Biochemist: The target is the Htaa protein from Micrococcaceae.

Target sequence: MIKLRRAPGGADSLQWRIDASFDNYVRNQTGDGTVTVSGGASRDDDGYYHFPRLDTSSGGENVRFGGSVEFRAYMGVLSLRIADPSLHVSQDMVRMYIVDDAAPAGTRIELATAALDHGQVGLAILDLRLTERGSELFFGKYPAGAPLAPATVLLPAPAISMALTEGAH

Starting minibinder: RRFIRIPRENISEELLEEIARELDLDPDEMVIEVAFNEDGEVEGRPSHTFRLRVNDREGRLIIYTDEDGRLRARVEEDQ

Structure prediction before any mutation:
Amino acid sequence: MIKLRRAPGGADSLQWRIDASFDNYVRNQTGDGTVTVSGGASRDDDGYYHFPRLDTSSGGENVRFGGSVEFRAYMGVLSLRIADPSLHVSQDMVRMYIVDDAAPAGTRIELATAALDHGQVGLAILDLRLTERGSELFFGKYPAGAPLAPATVLLPAPAISMALTEGAH
Amino acid sequence: RRFIRIPRENISEELLEEIARELDLDPDEMVIEVAFNEDGEVEGRPSHTFRLRVNDREGRLIIYTDEDGRLRARVEEDQ
Repeated sequence: MIKLRRAPGGADSLQWRIDASFDNYVRNQTGDGTVTVSGGASRDDDGYYHFPRLDTSSGGENVRFGGSVEFRAYMGVLSLRIADPSLHVSQDMVRMYIVDDAAPAGTRIELATAALDHGQVGLAILDLRLTERGSELFFGKYPAGAPLAPATVLLPAPAISMALTEGAH
Repeated sequence: RRFIRIPRENISEELLEEIARELDLDPDEMVIEVAFNEDGEVEGRPSHTFRLRVNDREGRLIIYTDEDGRLRARVEEDQ
């Protein structure tokens, strides 16, 4: 059965393969690899993970998603959990954060960034690049700046509190 | 090379016991860190070697596939 990528519903989810090569490596080349999807996330037949959008109490600059994708291999030596991703959206870039399992609750890791064209709003394909912290999570297989799979999301207009005060200019 | 601490709850009991046995350590007192090193082969089957650091002692963790397709671990401490 062949299924097409879901119609644009970026307001409902982050659609993302994470990294196709890493996914394949864990599943097919480690001997004991598993990938577990939980917390409301799902994986479609084309290999895209879908992280449902959570309610947001902030303006358009913080977009939060829920759910977890956990990669495990090598008797647990390789363990990477991509959980509850969130996006911090600015005029020129998006920063993606995930849960930091090695730290107290509420701590997050800046996993990757994507450049934006000047104030982009609406359905976006984010060409994500690993940060230095993000690259460490991939066990030295990818350096900082390495591309992850592009993510598809609906970006709301950035909330700029100072831009809302007329006459500031 | 950057070592990453591996939480004990992520590691299979089999691997934890193998490390403890080879290094003659109490499994409850081990702080296990690894660094990715390289894919390779053992007896013509795939393997993966990590740099291993446990309680500041360094060595190698070799995870390989045996004849039955099961993963096995071998720990070798540096001299």

Structural biologist: Every structure and binding outcome here is computed, and none is measured.

Biochemist: What does Ile11Leu do in the binder?

Structural biologist: It is predicted to be advantageous and becomes the running best. In this binder loop, isoleucine only grazes target Met75 and Gly76, whereas leucine rests against Gly76 and Val77. Moving the side chain's branch outward probably improves the fit to this nonpolar target loop.

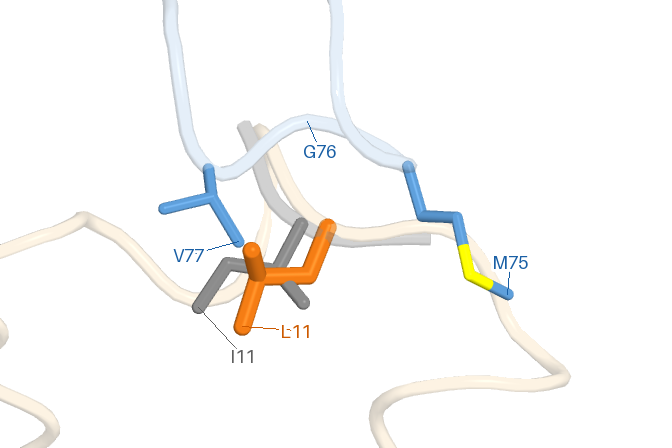
Ile11Leu beside target Met75, Gly76 and Val77, with the old side chain gray, the new one orange and target residues blue. The close-ups each come from a single predicted structure, whose polar contacts are dashed; the discussion ignores those that don't recur across predictions.

Biochemist: With Leu11 in place, what about Ile4Arg+Phe36Val+Ala73Met?

Structural biologist: Predicted affinity decreases, so the edits are dropped. Arg4 gives up isoleucine's contact with target Phe139. Val36 keeps Phe139 but cannot reach target Tyr74 and Leu78 as phenylalanine does. Lost hydrophobic contact is a plausible cause.

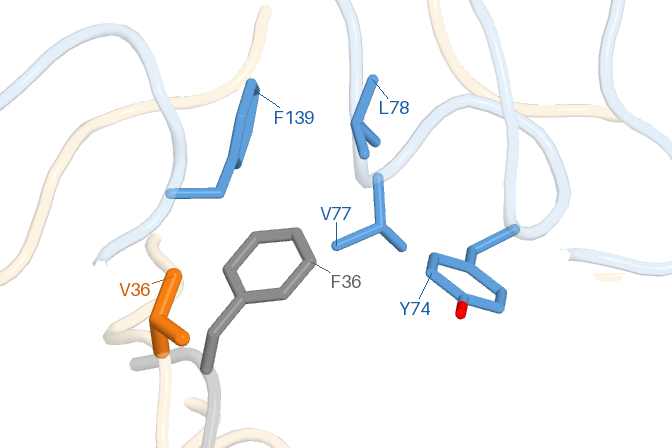
Phe36Val with target Tyr74, Val77, Leu78 and Phe139.

Biochemist: And Phe36Trp+Asn37Gly?

Structural biologist: The pair is predicted to stabilize the complex and joins the running best. The larger ring at loop position 36 keeps target Leu78 and trades Tyr74 and Phe139 for Tyr25 and Lys141. Binder Asp39 also gains a hydrogen bond to target Tyr25. Position 37 has no lasting contact either way, but glycine may help the loop bend, so the credit cannot be assigned.

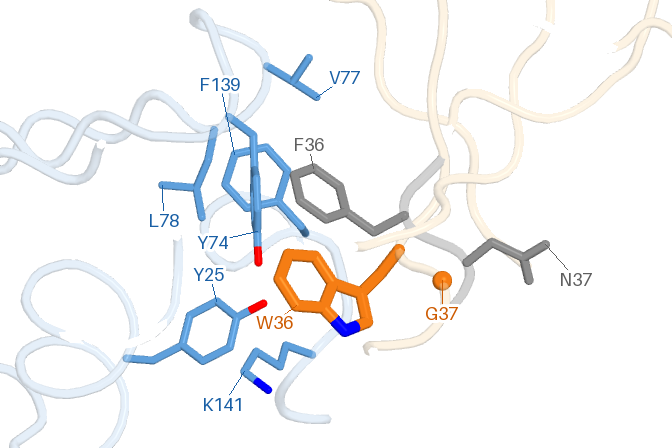
Phe36Trp+Asn37Gly with target Tyr25, Tyr74, Val77, Leu78, Phe139 and Lys141.

Biochemist: How does Ile4Val+Glu14Leu+Leu61Phe fare?

Structural biologist: It is computed to be unfavorable. Val4 stays marginal, Leu14 meets target Met75 as glutamate does, and Phe61 makes firmer contact with target Val77. Binder Trp36 loses target Leu78, however, which may outweigh that gain.

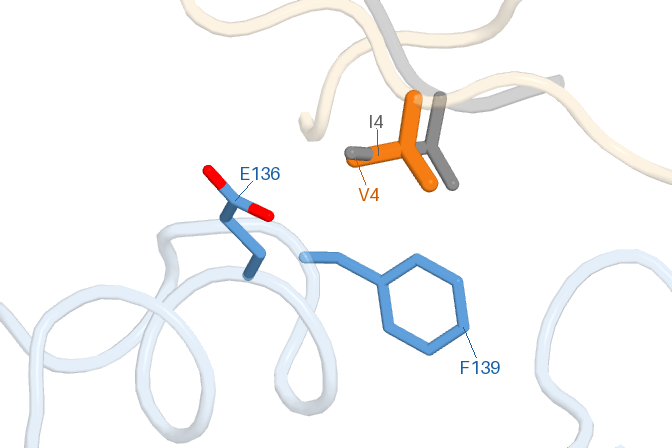
Ile4Val near target Glu136 and Phe139.

Biochemist: What happens with Arg1Met+His48Lys+Leu71Ala?

Structural biologist: It is predicted to be neutral, leaving the running best unchanged. Position 1 stays off the interface, and Lys48 lies against target Tyr74 as histidine does. Ala71 keeps target Asp32 and Met75 but loses Gly31 and Tyr74, a ring that binder Trp36 now reaches.

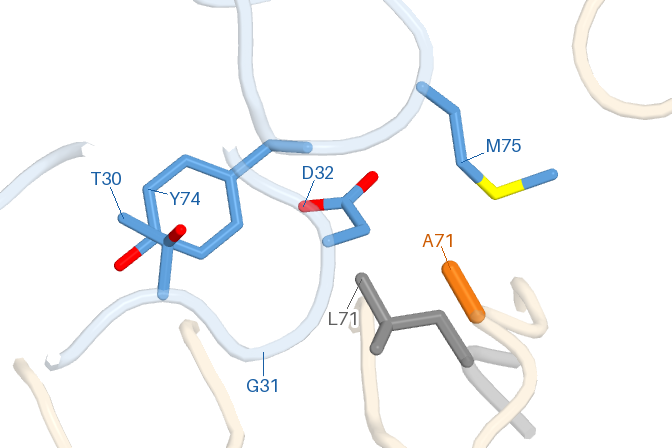
Leu71Ala with target Thr30, Gly31, Asp32, Tyr74 and Met75.

Biochemist: What about Arg2Lys+Ala73Val?

Structural biologist: Predicted affinity holds steady, and neither is kept. Lys2 retains arginine's contact with target Glu136 and forms salt bridges to it and Glu132, while Val73 touches target Met75 like alanine. Either positive side chain seems to suit that acidic helix.

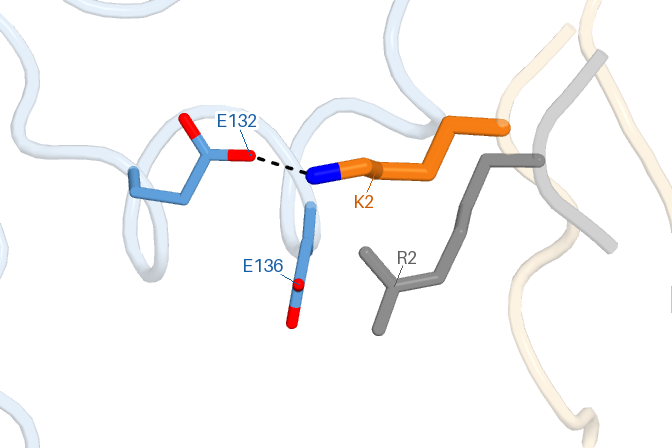
Arg2Lys facing target Glu132 and Glu136.

Biochemist: And Asn10Arg+His48Ala+Ala73Ile?

Structural biologist: This candidate is predicted to be damaging. Arg10 preserves the backbone hydrogen bond to target Arg72, adding a hydrogen bond to Ser79 and a salt bridge to Asp101. Ala48 and Ile73 keep their target partners, Tyr74 and Met75. Binder Trp36 loses target Leu78 but gains a backbone bond to Phe139, so the contacts offer no clear explanation.

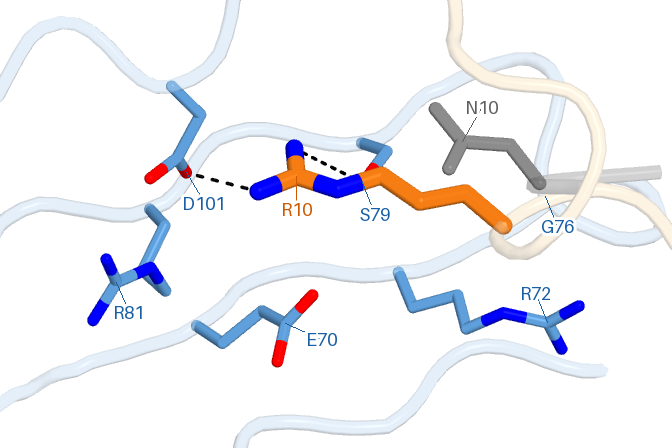
Asn10Arg with target Glu70, Arg72, Gly76, Ser79, Arg81 and Asp101.

Biochemist: What comes of Ile6Phe+Asp39Met+Phe50Leu?

Structural biologist: It is predicted to be severely deleterious, and the binder cannot be placed reliably, leaving the new contacts unknown. In the running best, Ile6 skims target Gly76, Val77 and Phe139, Asp39 hydrogen-bonds to target Tyr25, and Phe50 covers target Tyr74 and Val77. Any of the edits could be responsible.

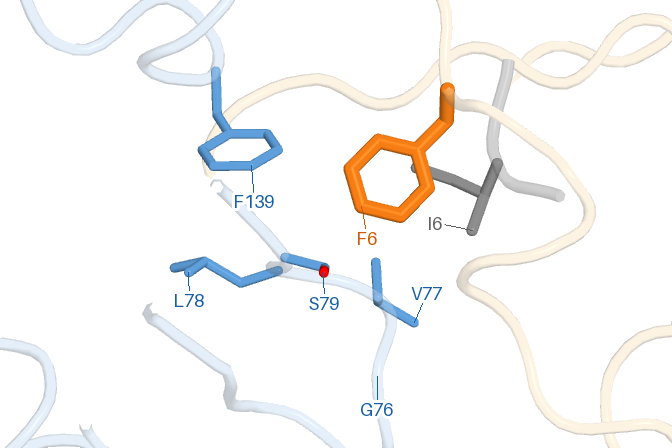
Ile6Phe with target Gly76, Val77, Leu78, Ser79 and Phe139.

Biochemist: How about Glu14Asp+Phe50Leu+Ala73Ile?

Structural biologist: Predicted affinity decreases sharply. The shorter Asp14, in the binder's helix, falls away from target Met75, though Ile73 still touches it. Leu50 keeps target Val77 but loses Tyr74, and binder Asp39 loses its bond to target Tyr25. Both tyrosines may need their partners.

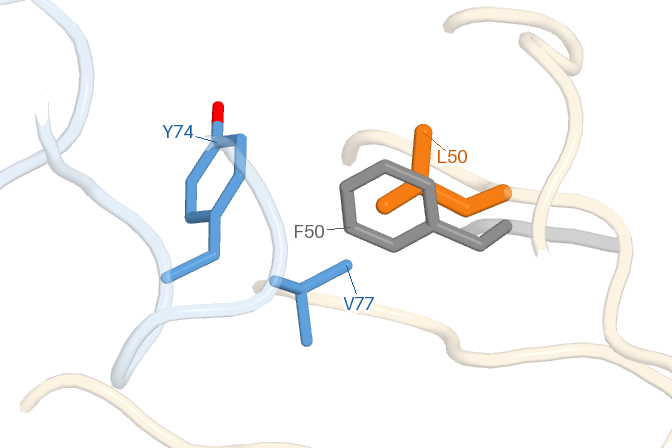
Phe50Leu beside target Tyr74 and Val77.

Biochemist: What does Trp36Phe+Asp39Glu+Leu52Tyr give?

Structural biologist: It is computed to be strongly unfavorable. Phe36 contacts target Phe139 instead of Tyr25, Leu78 and Lys141. Glu39 keeps aspartate's charge but loses the hydrogen bond to target Tyr25, suggesting that length matters. Position 52 remains off the interface, although tyrosine could disturb the binder's fold.

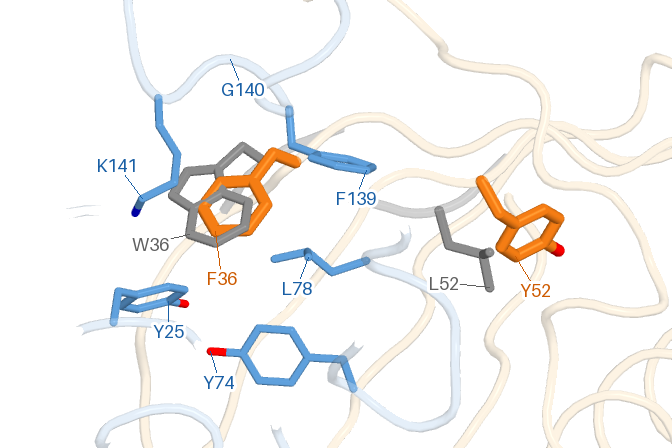
Trp36Phe+Leu52Tyr with target Tyr25, Tyr74, Leu78, Phe139, Gly140 and Lys141.

Biochemist: And Ser12Glu+Glu14Trp+Asp39Leu?

Structural biologist: Together they are predicted to destabilize the complex greatly. Glu12 preserves serine's backbone hydrogen bond with target Met75, and both it and Trp14 lie against that residue. Leu39 touches target Tyr25, but its side chain cannot hydrogen-bond. That loss is a likely contributor, though the edit is not isolated.

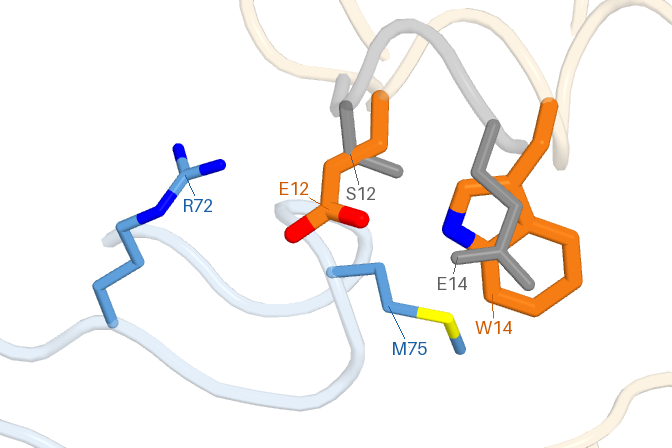
Ser12Glu+Glu14Trp near target Arg72 and Met75.

Biochemist: Where does Ile4Phe+Leu15Val+Phe50Leu land?

Structural biologist: It is predicted to be deleterious. Phe4 spreads over target Glu136, Phe139 and Gly140, well beyond isoleucine's reach, and Val15 keeps target Met75. Leu50 again loses target Tyr74, which suggests that this strand position needs its aromatic ring.

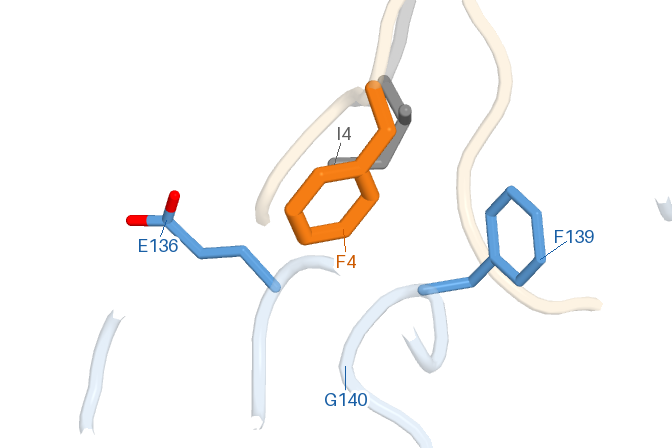
Ile4Phe with target Glu136, Phe139 and Gly140.

Biochemist: What about Glu14Trp+Ile63Val+Arg72Asn?

Structural biologist: These are predicted to be tolerated, without displacing the running best. Trp14 keeps target Met75, Val63 keeps target Tyr74, and binder position 72 stays peripheral. Trp14 alone therefore seems unlikely to explain the drop with Ser12Glu+Glu14Trp+Asp39Leu.

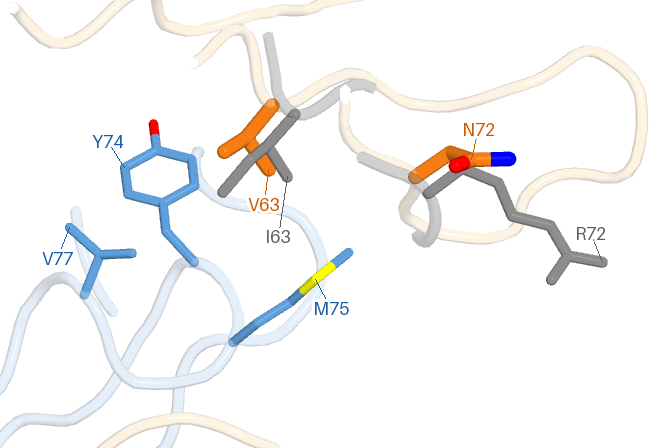
Ile63Val+Arg72Asn near target Tyr74, Met75 and Val77.

Biochemist: How does Ile6Val+Leu11Met+Leu71Ala compare?

Structural biologist: Predicted affinity increases, making this the running best. Val6 settles against target Val77, which isoleucine only skims, while Met11 touches the target's Gly76 and Val77 more lightly than leucine. Ala71 again sheds target Gly31 and Tyr74, and binder Pro46 gains target Thr30. Smaller side chains may let the surfaces settle together, but Ala71 also appears in a neutral candidate, and no edit is isolated.

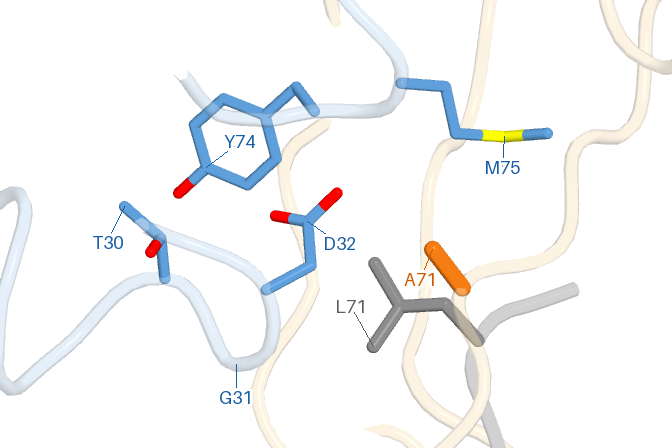
Leu71Ala among target Thr30, Gly31, Asp32, Tyr74 and Met75.

Biochemist: On that design, what does Leu61Tyr+Ala73Val do?

Structural biologist: It is predicted to be neutral and is not kept. The two binder positions lose only faint contacts, with target Val77 and Met75 respectively. Small gains and losses elsewhere appear to cancel.

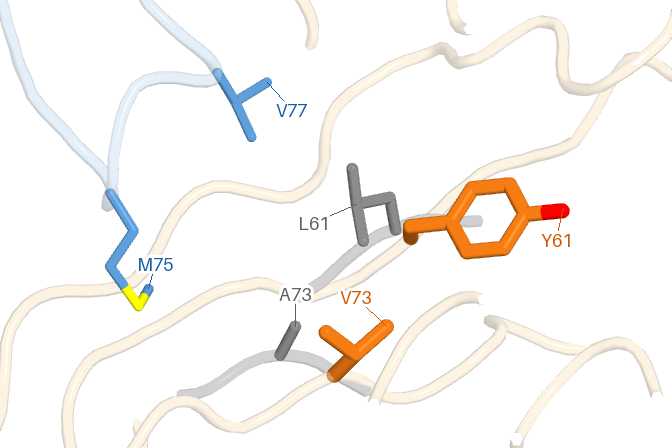
Leu61Tyr+Ala73Val with target Met75 and Val77.

Biochemist: And Ile4Leu+Asn10Gln?

Structural biologist: Predicted affinity hardly moves, so the running best stands. Gln10 keeps asparagine's contacts with target Arg72 and Ser79 and adds a hydrogen bond to the Gly76 backbone. Perhaps offsetting this, Leu4 retains target Phe139 but loses Glu136, and binder Arg2 loses its salt bridge to target Glu132.

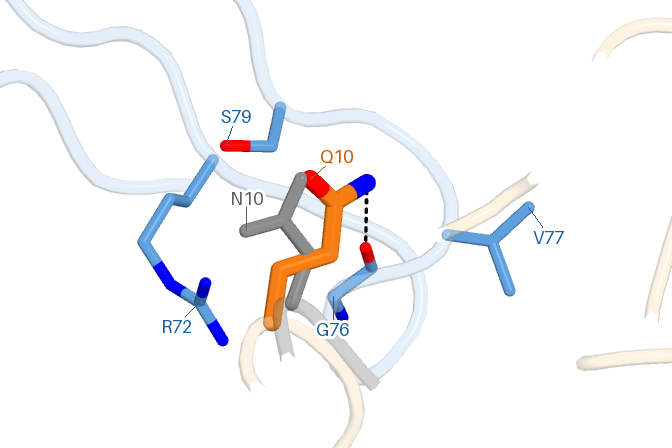
Asn10Gln with target Arg72, Gly76, Val77 and Ser79.

Biochemist: What about Glu41Leu+Arg51Phe+Val54Ala?

Structural biologist: They are predicted to be tolerated but bring no gain. None of these strand positions makes lasting contact with the target, before or after, which fits the unchanged outcome.

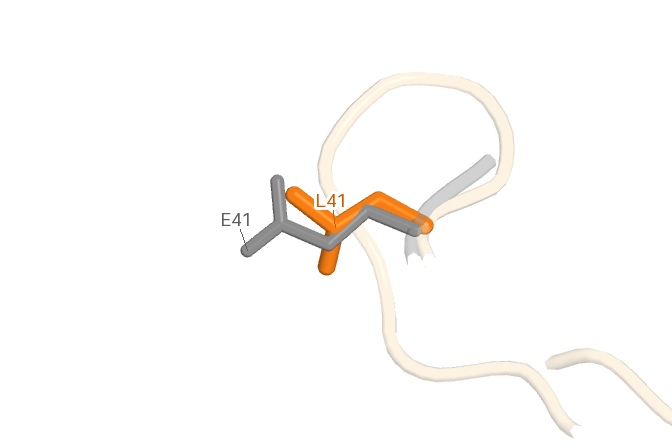
Glu41Leu, with no target residue close enough to be drawn.

Biochemist: Which design is best overall?

Structural biologist: The one carrying Ile6Val+Ile11Met+Phe36Trp+Asn37Gly+Leu71Ala, with position 11 reached by way of leucine. It is computed to be far more favorable than the start, and its interface is predicted with confidence.

Final sequence: RRFIRVPRENMSEELLEEIARELDLDPDEMVIEVAWGEDGEVEGRPSHTFRLRVNDREGRLIIYTDEDGRARARVEEDQ

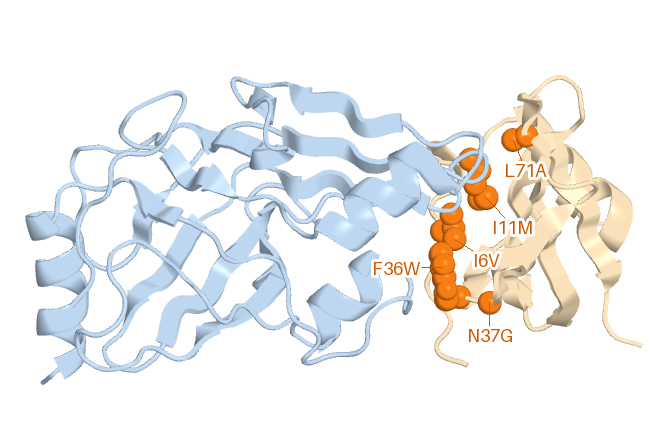
The whole final complex, with the target pale blue, the binder pale orange and side chains that differ from the start as orange spheres.

Biochemist: So what does this target want from a binder?

Structural biologist: The predictions favor a largely hydrophobic cradle for the target loop bearing Tyr74, Met75 and Val77. The binder supplies an aromatic Phe50, aliphatic Val6, Leu15, Val34 and Ile63, and His48 beside the tyrosine. A small Ala71 suffices against target Asp32 and Met75, with binder Pro46 meeting target Gln29 to Gly31. Binder Asn10 and Ser12 add backbone hydrogen bonds to target Arg72 and Met75.

They also favor a large aromatic, binder Trp36, against target Tyr25, Phe139 and Lys141, with the short Asp39 hydrogen-bonding to that tyrosine. Binder position 4 suits an aliphatic residue beside target Phe139, and position 2 a positive charge facing target Glu132 and Glu136.

Avoid shrinking binder position 36, replacing Asp39 or swapping Phe50 for leucine. Every candidate doing so is computed to be unfavorable, although each carries other edits too. Extra contacts at the edges do not by themselves promise higher predicted affinity.